Nanobody swaps at a helical face of Csm2

The site on Csm2, a bacterial CRISPR system Cms protein, mixes nonpolar side chains with acidic and basic ones across helices, loops and a short strand. A binder has to cover the oily parts without stranding a charge or a hydrogen-bonding group away from water. All structures and effects on binding described here come from computation, not experiment.

Target: MDKIEFWKDREKKIIDPELFSKKAENFALEIAKDNQQFKGVNKRTQLRKFFDEIVSLNMQAKTSPHGWENILPLVHMVTAKAAYAKGRKLISDNFLNFIKASVNQVEEPCDLDVFNSFFESFIGFYRLHGPNN

Starting nanobody: QVQLVESGGGLVRTGGSLRLSCAASGSVTSTYLMKWYRQAPGLQREWIATILSKDVKAYASSVEGRFTGSRENEETVYLYLNNLEPEDTAVYYCEVFKPFTVTSYWGQGTQVTVSS

Residues are numbered sequentially along each chain, not by an antibody scheme. Every swap is in the binder, and each round is compared with the parent, the best design up to that point.

Round 1. L33→I in CDR1 accompanies D55→E and V56→A in CDR2. The starting design has no reliable pose, so the old residues have no assignable contacts. The set is expected to help and becomes the parent. I33 now rests against target F20 and A56 against target W7, while E55 grazes target K13 and C110. Compact aliphatic groups plausibly suit these aromatic surfaces, but no single swap can be credited.

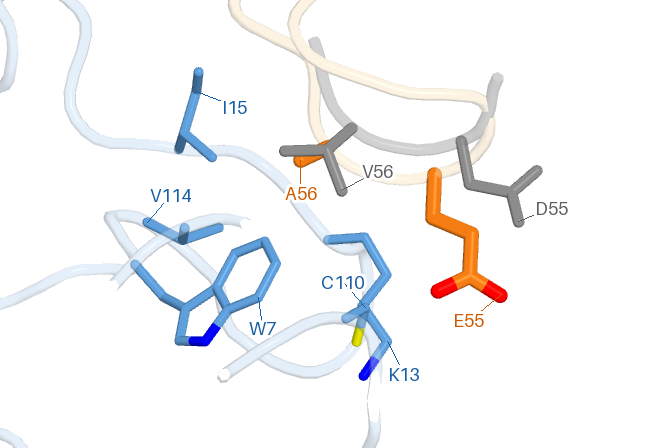
V56→A and D55→E near target W7, K13 and C110, with old side chains gray, new ones orange and target residues blue. Throughout, dashed lines are the polar contacts of just the one model drawn; only those that persist from model to model count as bonds in the text.

Round 2. I33→H and A56→R replace the contacts with target F20 and W7. F100→Y alters a CDR3 ring that lies among target R48, F51, E120 and I123, its backbone hydrogen-bonded to target R127. The result is a large predicted loss. No dependable pose remains. All three swaps add polar groups at packing positions, which may be the shared difficulty.

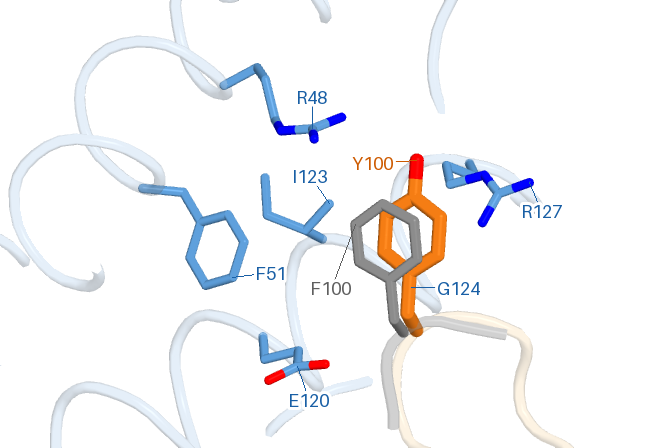
F100→Y, overlaid on the parent's pose, among target R48, F51, E120 and I123.

Round 3. T31→P, I33→G and L52→R come together. In the parent, T31 hydrogen-bonds to target E120, I33 meets target F20, and L52 covers target F20, V114 and S117. The combination is predicted to be strongly deleterious. The binder cannot be placed with confidence, perhaps because it gives up a hydroxyl and both aliphatic contacts with F20 at once.

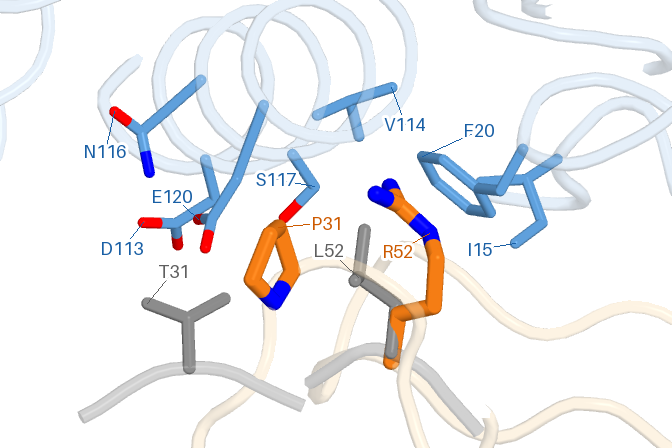
L52→R and T31→P, overlaid on the parent's pose, near target F20, V114 and E120.

Round 4. I33→L reshapes a contact with target F20, and F97→W enlarges a ring that only brushes target F20 and S121. The pair is expected to hurt. The pose becomes uncertain, so contacts offer no explanation, although both designs with L33 so far lack a settled pose.

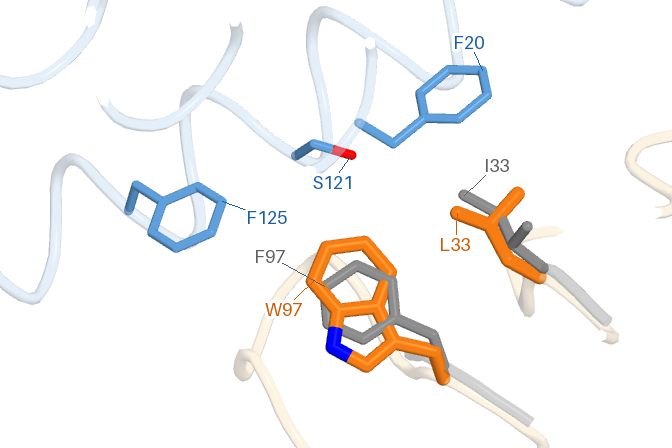
F97→W and I33→L beside target F20, S121 and F125.

Round 5. T31→A removes the hydroxyl bonded to target E120, and L52→M changes the leucine lying on target F20, V114 and S117. A predicted loss follows. A31 scarcely reaches E120, while M52 keeps F20 and V114 but trades S117 for target D113. The missing hydrogen bond or the more flexible methionine could be responsible.

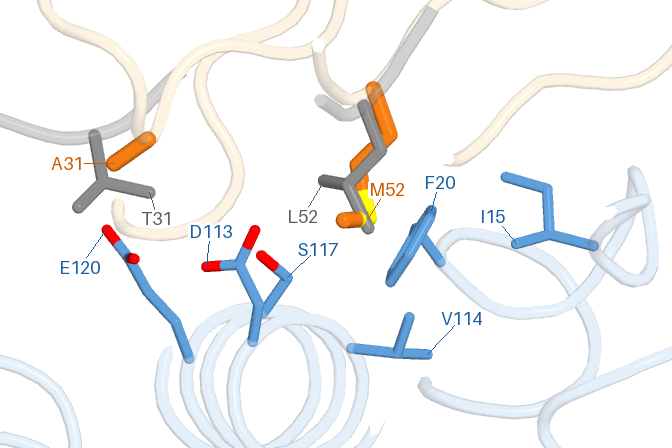
L52→M and T31→A near target F20, D113, V114 and E120.

Round 6. E55→D shortens a side chain in light contact with target K13 and C110, and V102→T alters one that sits against target G124, F125 and L128. Together they are expected to hurt badly. No reliable pose survives. Threonine has roughly valine's shape, but its hydroxyl may be poorly accommodated on this nonpolar patch; the shorter acid could also contribute.

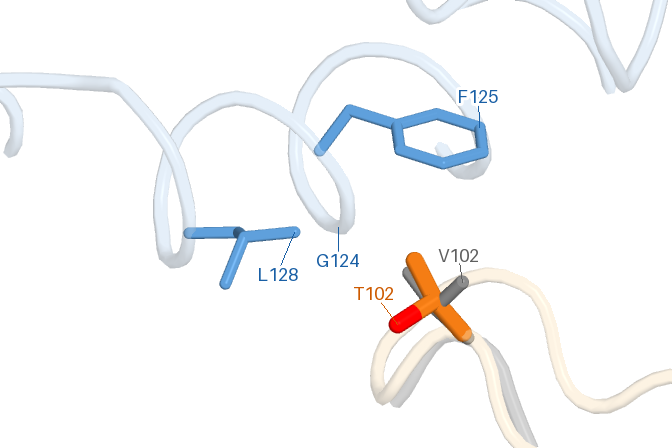
V102→T beside target G124, F125 and L128.

Round 7. F97→W is paired with P99→G. F97 has only glancing contact with target F20 and S121, whereas P99 presses against target E120 and S121. This is a predicted gain, and both swaps enter the parent. W97 hydrogen-bonds to S121 and meets target F125. G99 makes little contact, and the backbone of binder F100 gains a hydrogen bond to E120 as binder T31 loses its own. Since W97 was part of the loss in round 4, glycine may give the loop the freedom to seat the indole, though that round also carried L33.

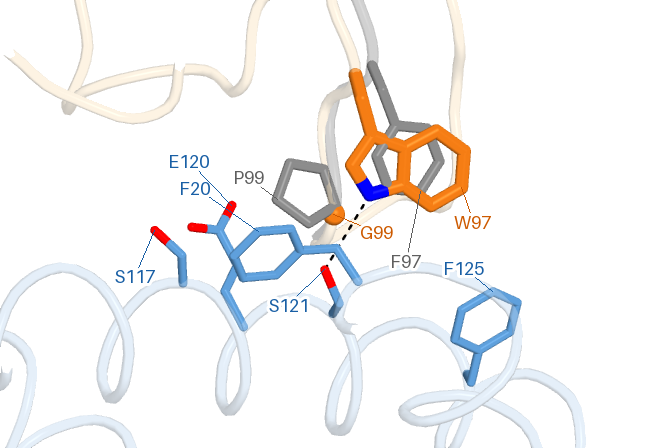
P99→G and F97→W near target E120, S121 and F125.

Round 8. The swaps are K57→D, G99→T and F100→L. The K57 backbone pairs with target strand residues K13 and I15, G99 skims target E120, S121 and G124, and F100 lies among target R48, F51, E120 and I123. The predicted loss is large. With no trustworthy pose, the cause is open: a charge reversal, a crowded loop and a missing ring are all candidates.

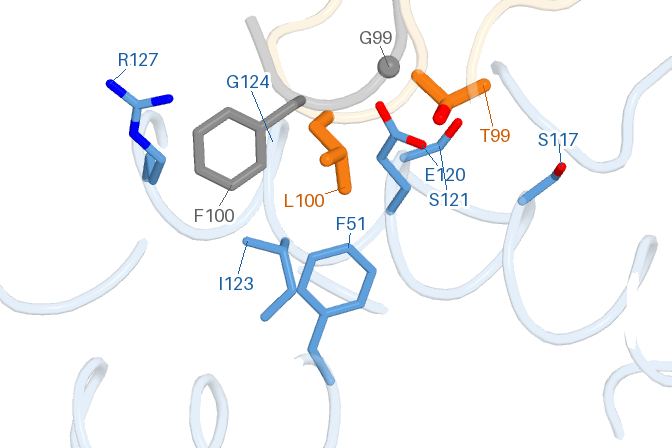
F100→L and G99→T, overlaid on the parent's pose, near target F51, E120, S121 and I123.

Round 9. E55→G removes an acid lying near the like charge of target E108, and G99→P restores proline where glycine skims target E120 and S121. The pair is predicted to be highly deleterious. The pose is no longer well defined. Any relief of repulsion seems outweighed, possibly because proline and binder W97 are again combined.

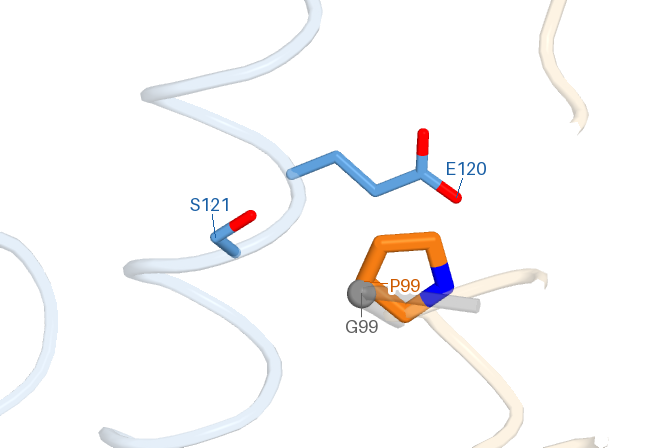
G99→P beside target E120 and S121.

Round 10. L52→I moves the branch point of a side chain covering target F20, V114 and S117. W97→M removes the indole that bonds to target S121 and meets target F125. These swaps are expected to hurt substantially. The binder shifts, bringing I52 against S121 and M97 against F20 and S117. Binder A56, A58 and F100 lose target W7, P17 and F51, respectively, suggesting that side-chain shape here sets the register of the whole interface.

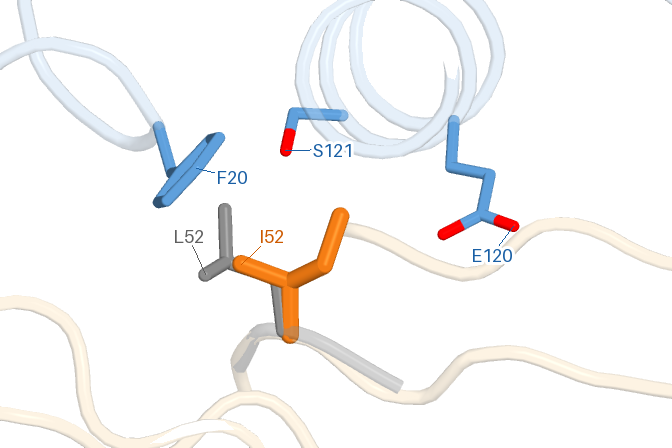
L52→I near target F20, E120 and S121, with the parent overlaid on the new pose.

Round 11. G99→A adds a methyl group where glycine skims target E120 and S121, and F100→R replaces the ring among target R48, F51, E120 and I123. A large predicted loss results. A99 touches E120 and S121 more firmly, and R100 forms a salt bridge with E120. However, R100 also approaches the positive R48 and gives up F51 and I123, which the ion pair probably cannot offset.

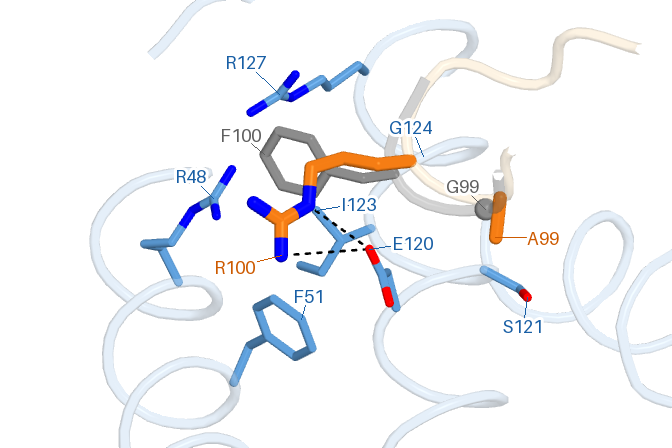
F100→R and G99→A among target R48, F51, E120 and I123.

Round 12. T31→S changes a residue now without a steady contact, while G99→P and F100→L change the light touch on target E120 and S121 and the neighboring aromatic contact. The set is predicted to be strongly deleterious. S31 hydrogen-bonds to E120, and P99 lies against E120 and S121. L100 retains target E120 and I123 but misses target R48 and F51, and its backbone bond to E120 is gone. Leucine may be too small for this hollow, though proline is also suspect.

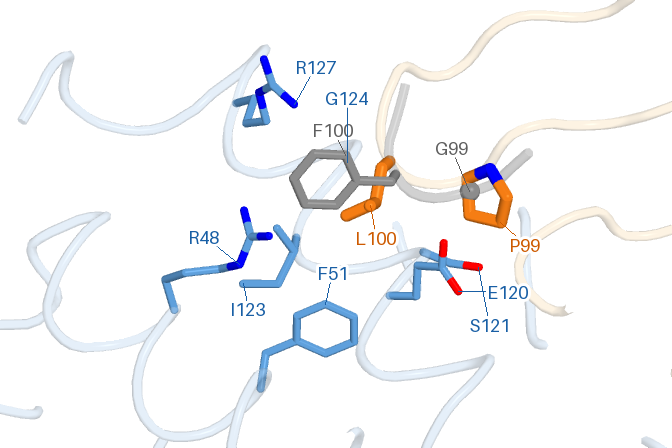
F100→L and G99→P near target R48, F51, E120 and I123.

Round 13. K54→S alters a residue with no persistent target contact, and G99→P again replaces the glycine by target E120 and S121. The predicted loss is again large. The pose is uncertain. Because K54 contributes no visible contact, suspicion falls on proline, common to rounds 9, 12 and 13 but never tested alone.

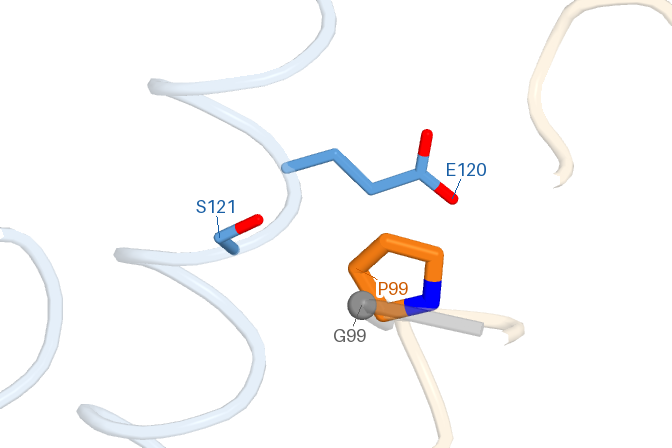
G99→P next to target E120 and S121.

Round 14. A58→L enlarges a side chain nestled against target I15 and P17, and G99→Y puts a ring where glycine skims target E120, S121 and G124. This is expected to hurt severely. No convincing pose emerges, plausibly because these close approaches leave little room for bulk.

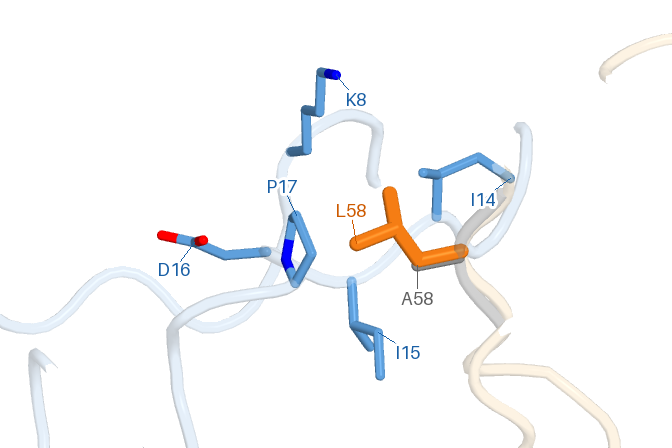
A58→L, overlaid on the parent's pose, near target I14, I15 and P17.

Round 15. T31→R lengthens a residue lacking a steady contact, and W97→F withdraws the indole from target S121 and F125. The pair is predicted to be beneficial and is carried forward. R31 forms a salt bridge with target E120, lies along target N116 and makes a backbone hydrogen bond with target S117. F97 only brushes target F20 and S121, so arginine is the likelier source of the gain. Unlike R100, it reaches the acid without displacing a well-packed ring.

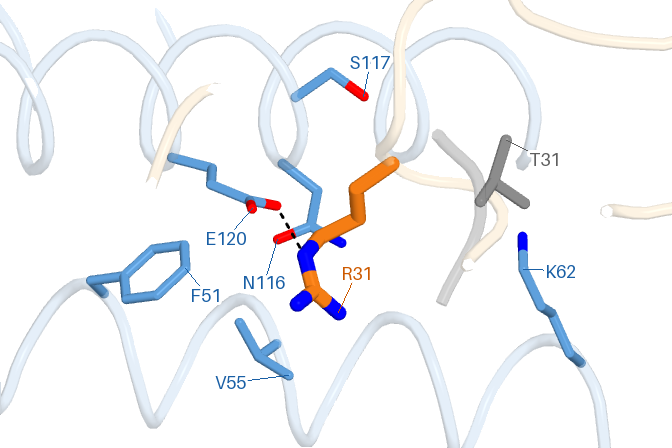
T31→R near target N116, S117 and E120.

Round 16. Y32→S trims a ring that grazes target E120, and F97→W replaces the one brushing target F20 and S121. The outcome is a predicted gain, giving a new parent. S32 has no steady contact, but W97 hydrogen-bonds to S121 and the F20 backbone and meets target F125. Binder R31 additionally reaches target F51, and binder F100 settles against target R127. The indole's polar contacts probably contribute, and the smaller serine may let its neighbors move closer.

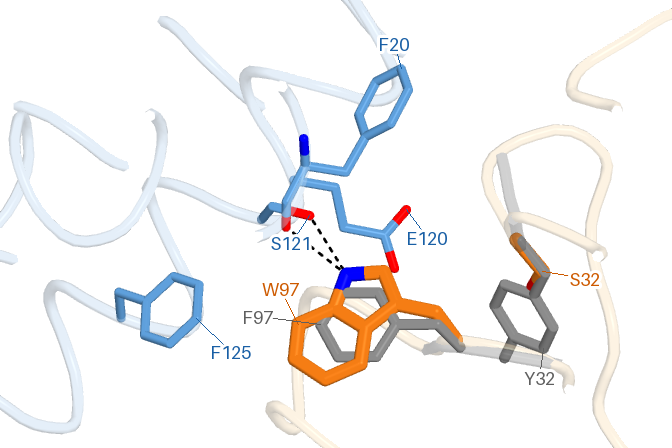
F97→W and Y32→S near target F20, E120, S121 and F125.

Round 17. A56→V enlarges the contact with target W7, and V102→Y the one with target G124 and F125. The pair is expected to hurt. V56 adds target C110 and Y102 adds target L128, but binder K57 loses its backbone bond to target I15, and binder W97 its bond to the target F20 backbone. The added bulk may pull these groups out of alignment.

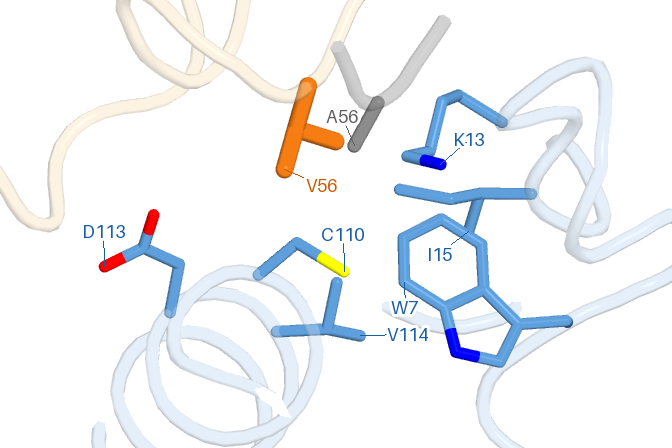
A56→V near target W7, I15 and C110.

Round 18. A56→V and V102→Y, at the same contacts with target W7, G124 and F125, are joined by K98→I, at a lysine with no steady contact. The set is predicted to be neutral, and the parent stays. V56 spreads onto target C110, D113 and V114, and binder S53 hydrogen-bonds to D113. However, binder W47 leaves target P17, L52 leaves target F20, and K57 loses its bond to target K13. K98→I, the only difference from round 17, appears to offset that loss, though its faint contact with target E120 does not explain how.

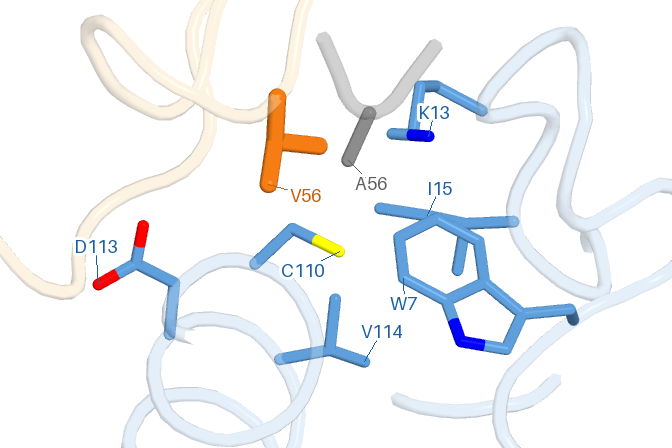
A56→V near target W7, C110, D113 and V114.

The best design is that of round 16, which has a confidently modelled interface and a large predicted gain over the start. It carries T31→R, Y32→S, L33→I, D55→E, V56→A, F97→W and P99→G.

Final nanobody: QVQLVESGGGLVRTGGSLRLSCAASGSVTSRSIMKWYRQAPGLQREWIATILSKEAKAYASSVEGRFTGSRENEETVYLYLNNLEPEDTAVYYCEVWKGFTVTSYWGQGTQVTVSS

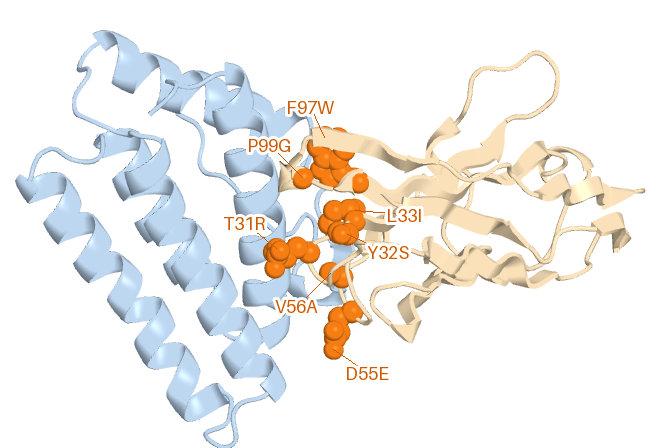
The final complex, with the target pale blue, the binder pale orange and side chains that differ from the start as orange spheres.

The predictions favor a binder that surrounds target F20 with aliphatic I33 and L52 and fills the hollow by target F51 and I123 with aromatic F100. They favor R31 as the partner for target E120, and W97 by target S121 and F125 when accompanied by G99. Along the target strand, the binder's K57 backbone pairs with K13 and I15, flanked by small A56 against target W7 and A58 against target P17. Nonpolar V102 covers target G124 and F125.

The predictions disfavor designs with polar or charged groups at the nonpolar contacts, a positive charge beside target R48, anything larger than glycine at binder position 99 alongside W97, or bulk that disturbs the strand pairing. Since every round combines swaps, these preferences remain inferences for any single position.